Scientist: The target is a PqqD family protein from Thermoprotei. Its sequence is: MSEEHTADTGAKSRYEEIRALKPLRQGTFLGEEGEKFYVAKSEEEVYELSPLAYYIWLLCDGEHTVEDVANTISSEVNMPLEDIVEPLVEVLESLHGAQLVVY

The starting binder is an antibody Fv, numbered sequentially along each chain: VH: EVQLVESGGGLVQPGGSLRLSCAASGFTFSDYYMNWVRQAPGKGLEWVGQIRIKSKGYTTHYAESVKGRFTISRDDSKNSLYLQMNSLKTEDTAVYYCARQERFLTSGIDYWGQGTTVTVSS VL: DIVMTQTPLSLSVTPGQPASISCKSSQSRRSVDASRYINWVLQKPGQSPQRLIYEASKRSSGVPDRFSGSGSGTDFTLKISRVEAEDVGVYYCMQSSSPITFGQGTKLEIK

A model of the two together, with the target as the first chain:
């Protein structure tokens, strides 16, 4: 019986690399329409964030570690930390790639 | 084992009403957003609407084609999802699926019920 | 509402040959995490829909590795490396960012 092949991109390994860092959000919140959230980096750079991405972006206050953020989400959604780490890292890395979060 | 079992489908005349139920088991029902998705004969899948969880105020959202006529509700103590359909039209003829959505983290429909058939015809 | 446009709408494939289905989203290219909401769903004849791929490229449990998803931004692809008789059915791309919307479906048949 072959093992199930997952598309895991190493999020748990990446988490261990960044868990002690204190991410700081960049940009200015412009508003919400439906379940879409808009953040401006500049007059010409406006990004659309999902509810999860916006929630994580708000938690990135430069004072809490990635681990603190993971624990906050785990408590808020009542799920084990092990289920939070992968989606958190994936969203953080997307925000970081868009320069909406800095480590 | 996750199970979603729809019931309450049947034949109804245009302008009539029908109430569908979905019985959920094998998971903590109250933790999941729930959806209704329908499929007209020979056609593709069409989202009908969604109801969220208690911490989100049980808010509901509907496709424009059903807004004002359909009402989604849930009873977490009975692990049940409901669809009240009023002012039914022939266009509402379809198989109706109960669909579980992982909320927040993945935002996808991960389990579908077997469906219940609604036929709106004179 | 986000429109999901699939091509082709019908596909007839000899067993053992590859198949590819394209899905284009009308969503803005400046979305930070749009691919997280992209799913591929299969409905086999006479059956309920079942999820194949979530987050654009992640296989659901029990899905054979001959199925692979890819794409980012607005362009997404489902590939089947070697089609088998059991793969017949209608394939839907969908996005689960509210409101949920589905592509038109691609009917896969064995030639």
């Amino acid at each position: 019986m072959s093992e199930e092949h997952t598309a895991d991109t190493g999020a748990k390994s990446r988490y261990e690399e960044i868990r002690a860092l204190k991410p700081l959000r960049q940009g200015t919140f412009l508003g919400e329409e439906g379940e879409k959230f808009y953040v401006a980096k500049s007059e010409e750079e406006v990004y659309e964030l999902s509810p999860l991405a916006y929630y994580i972006w708000l938690l990135c206050d430069g004072e809490h570690t990635v681990e603190d953020v993971a624990n906050t989400i785990s408590s808020e959604v009542n799920m084990p930390l092990e289920d939070i780490v992968e989606p958190l890292v994936e969203v953080l890395e997307s925000l970081h790639g868009a320069q909406l979060v800095v480590y | 084992e996750v199970q979603l079992v729809e019931s309450g489908g049947g034949l109804v005349q245009p302008g009539g009403s029908l109430r569908l139920s979905c019985a959920a088991s094998g998971f903590t029902f109250s933790d999941y957003y729930m959806n209704w998705v329908r499929q007209a004969p020979g056609k593709g899948l069409e989202w009908v609407g969604q109801i969220r969880i208690k911490s989100k105020g049980y808010t509901t959202h509907y496709a424009e084609s059903v807004k004002g006529r359909f009402t989604i509700s849930r009873d977490d103590s009975k692990n049940s999802l409901y669809l009240q359909m009023n002012s039914l039209k022939t266009e509402d003829t379809a198989v109706y699926y109960c669909a579980r959505q992982e909320r927040f983290l993945t935002s996808g429909i991960d389990y579908w019920g077997q469906g219940t058939t609604v036929t709106v015809s004179s | 509402d986000i429109v999901m446009t699939q091509t082709p709408l019908s596909l007839s494939v000899t067993p053992g040959q590859p198949a590819s289905i394209s899905c284009k989203s009308s969503q803005s290219r400046r979305s930070v995490d749009a691919s997280r909401y992209i799913n591929w769903v299969l409905q086999k004849p006479g059956q309920s829909p079942q999820r194949l791929i979530y987050e654009a490229s992640k296989r659901s449990s029990g899905v054979p590795d001959r199925f692979s998803g890819s794409g980012s931004g607005t362009d997404f692809t489902l590939k089947i490396s070697r089609v088998e008789a059991e793969d017949v059915g209608v394939y839907y791309c969908m996005q689960s960012s509210s409101p949920i919307t589905f592509g038109q479906g691609t009917k896969l048949e064995i030639k």

What is the site like?

Colleague: It spans helices, strands and nearby loops, mixing hydrophobic side chains with several glutamates. Every structure and every effect on binding here is a computer prediction, not a measurement. Each variant is compared with the template, meaning the best design so far.

Scientist: What does light D33S do?

Colleague: It is inferior by the score. Light D33, in CDR-L1, hydrogen bonds to target S50, and with serine the complex cannot be modelled reliably. A shorter, uncharged side chain is plausibly a poorer partner for that hydroxyl.

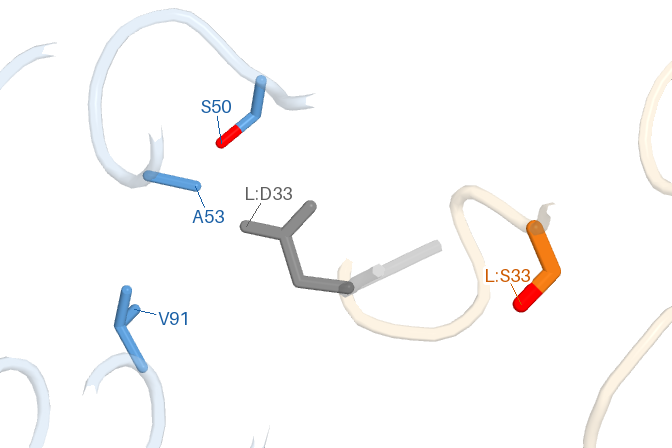
Light D33S is overlaid on the template's pose, with the old side chain gray, the new one orange, and target S50, A53 and V91 blue. The close-ups each come from a single predicted structure, whose polar contacts are dashed; the description keeps to bonds found in a majority of the models.

Scientist: How about light R30Y with light S61N?

Colleague: That pair scores as inferior. Light R30 lies against target E45, V46 and Y47 and hydrogen bonds to the backbones of E44 and E48, while light S61, in CDR-L2, has no lasting contact. The variant's placement is uncertain, and the two effects cannot be separated.

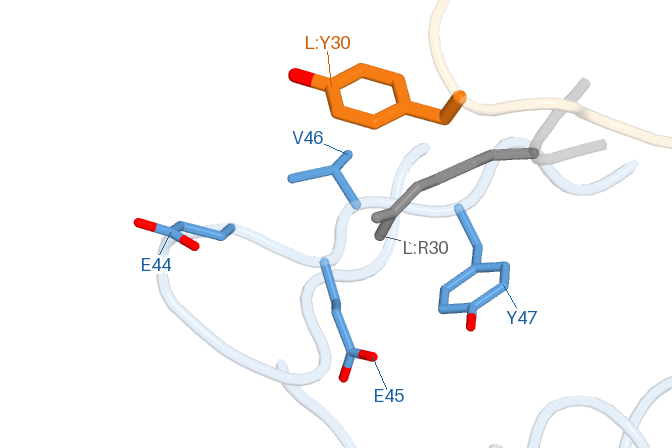
Light R30Y is overlaid near target E44, E45, V46 and Y47.

Scientist: And light D33K with light K58R?

Colleague: By the score it is inferior, and no dependable pose emerges. Lysine reverses the charge beside target S50. Arginine keeps the charge that light K58, in CDR-L2, uses for salt bridges to target E86 and E90, but changes its shape. Either could be responsible.

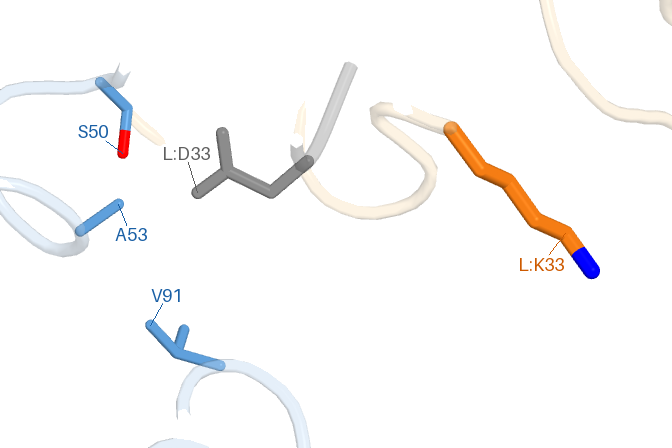
Light D33K is superimposed beside target S50, A53 and V91.

Scientist: What happens with light S57F and light S97Y?

Colleague: The score marks this variant as inferior. Light S57 makes no regular contact, and light S97, in CDR-L3, only grazes target K36. Two aromatic rings may be hard to accommodate, but without a trustworthy structure the contacts offer no explanation.

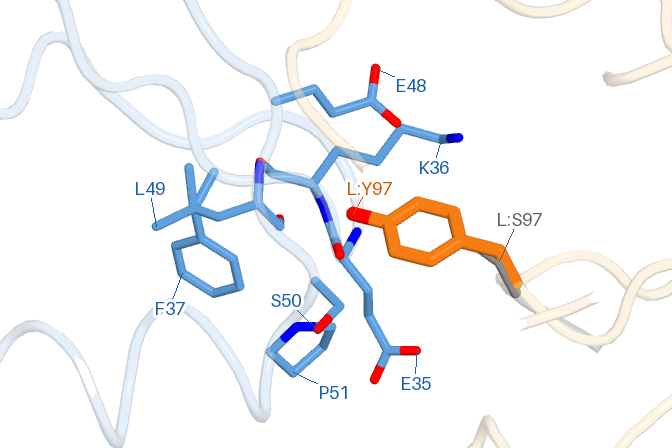
Light S97Y is overlaid among target E35, K36, F37 and E48.

Scientist: Suppose the replacements are light Q27H and light K58L.

Colleague: The result is inferior by the score. In the template, light Q27 hydrogen bonds to target E48. Histidine may not reproduce that bond, and leucine cannot form the salt bridges to target E86 and E90, though the new arrangement is unresolved.

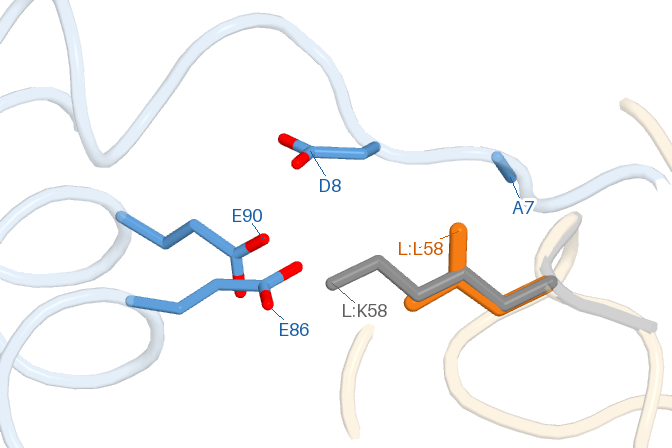
Light K58L is superimposed near target E86 and E90.

Scientist: What about light D33E with light S60G?

Colleague: It too scores as inferior, with no clear binding mode. Glutamate keeps the charge, but its extra carbon could misalign the bond to target S50. Light S60 has no stable contact, yet glycine there might loosen CDR-L2.

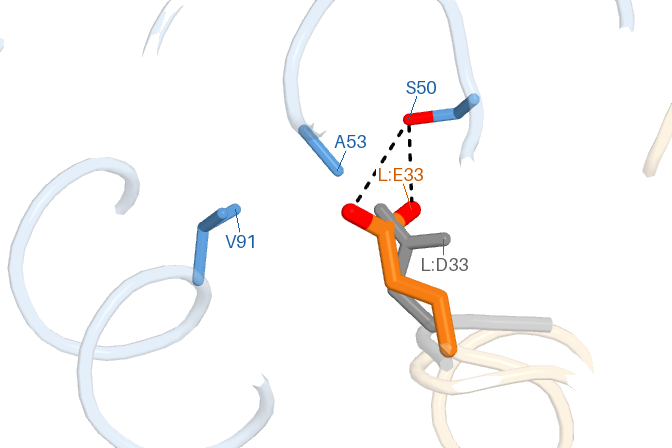
Light D33E is shown with target S50, A53 and V91.

Scientist: And light D33G together with light R36A?

Colleague: The combination is inferior by the score. It removes both the side chain that bonds to target S50 and a CDR-L1 arginine that pairs with target E90 and rests on V91. Those losses are a likely cause, although the variant cannot be placed with confidence.

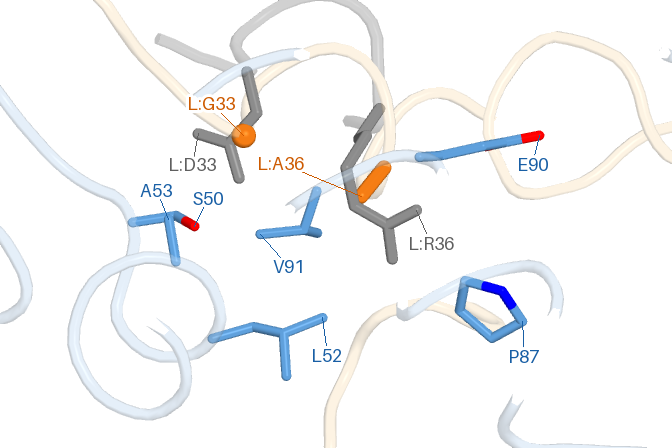
Light R36A and D33G are shown with target S50, L52, E90 and V91.

Scientist: What does light K58T do alone?

Colleague: On the score, it is inferior. Threonine is short and neutral, so it cannot replace the salt bridges to target E86 and E90. Its pose is uncertain, but this single replacement suggests that the lysine itself matters.

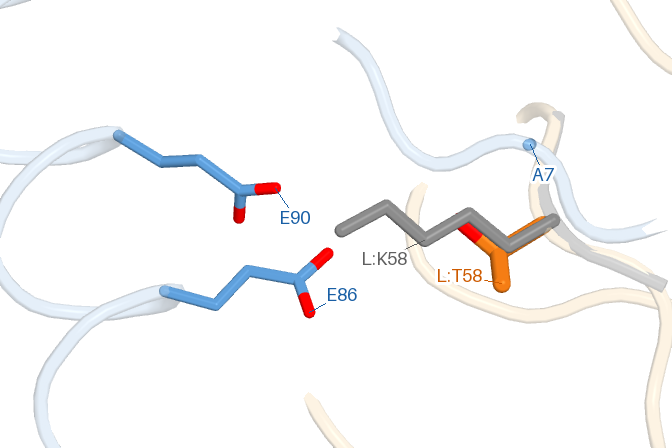
Light K58T is overlaid beside target E86 and E90.

Scientist: How does heavy R52K with light R30P fare?

Colleague: It comes out inferior by the score. Heavy R52, in CDR-H2, forms a salt bridge with target E35, which lysine may make less well. Proline gives up the light R30 side-chain bond to the target E44 backbone. No reliable model results, and neither replacement can be singled out.

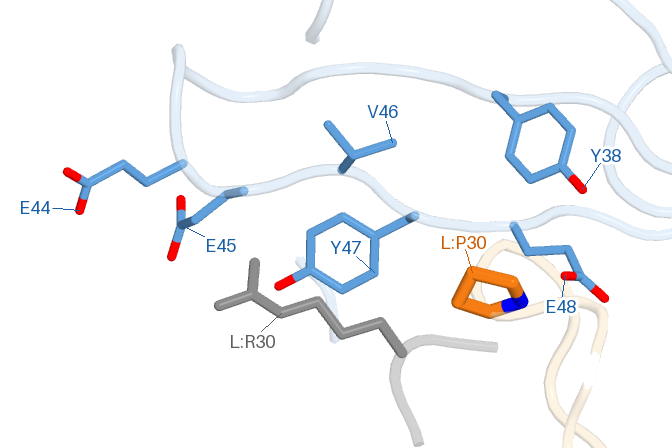
Light R30P is superimposed near target Y38 and E44 through E48.

Scientist: And heavy R103Y with light R30P?

Colleague: This pairing also scores as inferior, so the starting design remains the template. Heavy R103, in CDR-H3, just brushes target V77, whereas light R30 runs along target E44 through E48. The new contacts are undetermined, leaving the cause open.

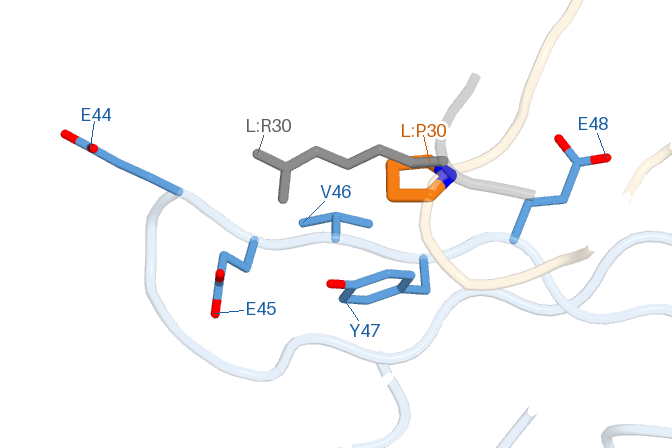
Light R30P is overlaid alongside target E44 through E48.

Scientist: What comes of light S35F?

Colleague: It is superior by the score and becomes the template. This CDR-L1 serine has no persistent contact, while phenylalanine lightly touches target S94. Elsewhere, heavy L105 gains packing against target L52. The ring may help settle the loop, since so light a touch explains little.

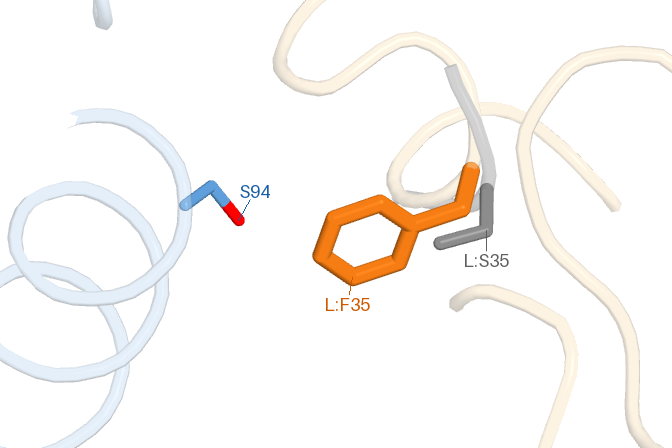
Light S35F is shown with target S94.

Scientist: What about light V32H with light E55R?

Colleague: That variant is far inferior by the score and has no credible pose. Light V32 nestles among target Y47, L49, S94 and L95, with a backbone bond to E48. Larger, polar histidine probably suits that mostly hydrophobic spot badly. Light E55 sits near the like charge of target E90, so arginine looks sensible there, but its own effect is hidden in the pair.

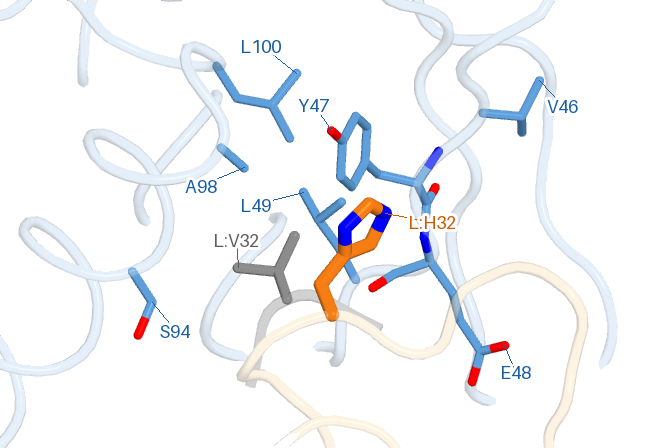
Light V32H is superimposed among target Y47, L49, S94, A98 and L100.

Scientist: And heavy L105F with light S28D?

Colleague: The score rates it inferior. Heavy L105 contacts target L52, M79, I84 and P87, and phenylalanine trades M79 for I73. Light S28 skims target E48, but aspartate loses that contact. A poorer hydrophobic fit or repulsion between the acids could account for it.

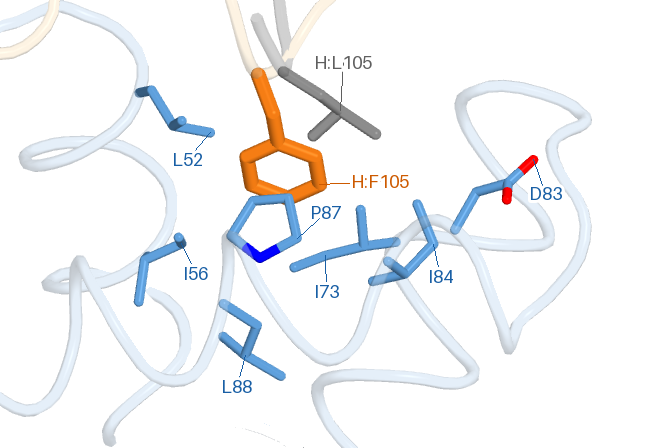
Heavy L105F is shown with target L52, I73, I84 and P87.

Scientist: How about heavy R100F with light R30P?

Colleague: By the score this is superior, and both replacements join the template. Heavy position 100, in CDR-H3, has no consistent target contact before or after. Light P30 loses the arginine's packing on target E45 but keeps Y47 and the backbone bond with E48, presumably through its carbonyl, as proline has no amide hydrogen.

Elsewhere, heavy Y33 gains a hydrogen bond and packing with target E35, and light R29 meets target Y38, while light R36 loses target E90 and V91. Since the same proline appears in two inferior variants, its partner replacement or the surrounding sequence probably matters.

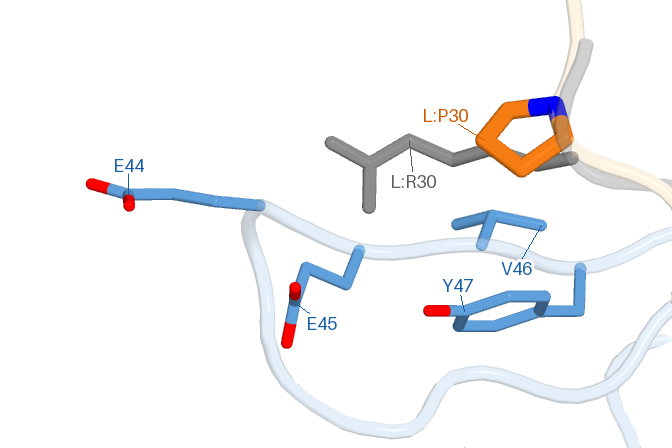
Light R30P is shown with target E44, E45, V46 and Y47.

Scientist: What do heavy R103Y and heavy S107I do together?

Colleague: They make a variant that is far superior by the score, and it becomes the template. Neither old CDR-H3 residue holds a contact at this stage. The tyrosine just reaches target E35, and the isoleucine grazes target S50. Meanwhile heavy K56 gains a salt bridge to target E35, light D33 settles against target S50, and light R36 regains target V91.

That suggests better seating of the neighbouring loops. Neither replacement can take the credit alone, and heavy R103Y also occurs in an inferior pair.

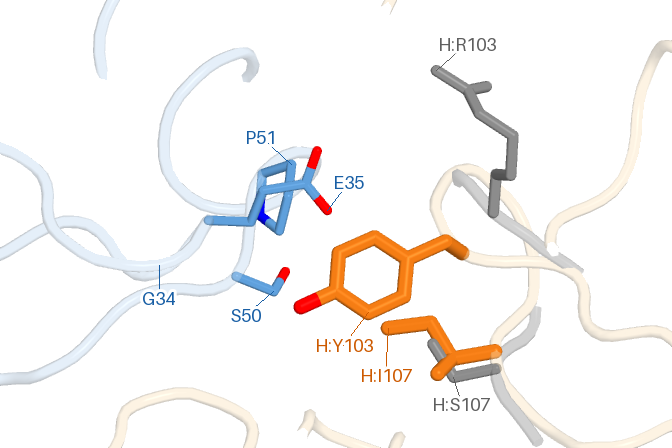
Heavy R103Y and S107I are shown with target G34, E35, S50 and P51.

Scientist: And light D33L with light R36I?

Colleague: The pair scores as far inferior, with no convincing pose. In this template both original residues hydrogen bond to target S50, and light R36 also lies against target L52 and V91. Leucine and isoleucine side chains cannot make those bonds, so they would probably leave the serine without its polar partners.

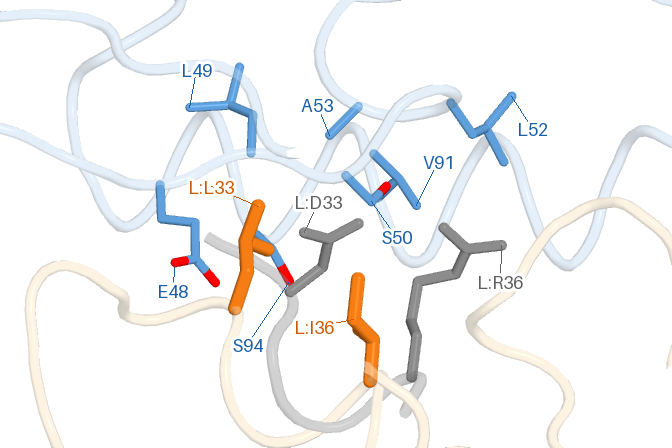
Light D33L and R36I are overlaid near target S50, L52, A53 and V91.

Scientist: Which design is best overall?

Colleague: The one carrying light R30P and S35F with heavy R100F, R103Y and S107I. It is far superior to the start by the score, and its interface is predicted with confidence. Its sequence is: VH: EVQLVESGGGLVQPGGSLRLSCAASGFTFSDYYMNWVRQAPGKGLEWVGQIRIKSKGYTTHYAESVKGRFTISRDDSKNSLYLQMNSLKTEDTAVYYCAFQEYFLTIGIDYWGQGTTVTVSS VL: DIVMTQTPLSLSVTPGQPASISCKSSQSRPSVDAFRYINWVLQKPGQSPQRLIYEASKRSSGVPDRFSGSGSGTDFTLKISRVEAEDVGVYYCMQSSSPITFGQGTKLEIK

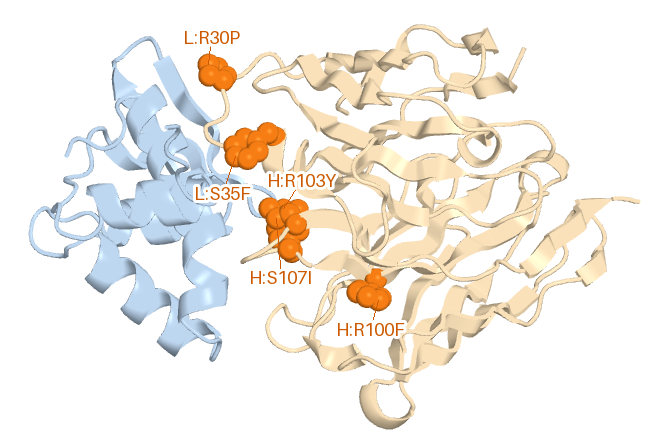
The whole final complex shows the target in pale blue and the binder in pale orange, with side chains that differ from the start as orange spheres.

Scientist: So what does this target want from a binder?

Colleague: The predictions favor a CDR-L1 that follows the target strand, with light P30, S31 and V32 bonding to the backbone of target E48. They favor compact, hydrophobic valine at light 32, and hydrogen bonding to target S50 from aspartate at light 33 and arginine at light 36. CDR-H3 supplies the other hydrophobic anchor, with heavy F104 on target P51, L52, Y55 and V77, and heavy L105 on target M79 and I84.

Around these, the models pair the target's glutamates with basic or polar side chains. Light K58 meets target E86 and E90, light Q27 meets target E48, and heavy Y33, R52 and K56 converge on target E35. Aromatic or hydrophobic residues at light 35 and heavy 100, 103 and 107 accompany the predicted gains despite little direct contact, though only light S35F is assessed alone.

The predictions argue against replacing light D33 or K58. With less certainty, because the replacements come in pairs, they also disfavor a bulky polar residue at light 32, a nonpolar one at light 36, an aromatic ring at heavy 105, and an added acid beside target E48.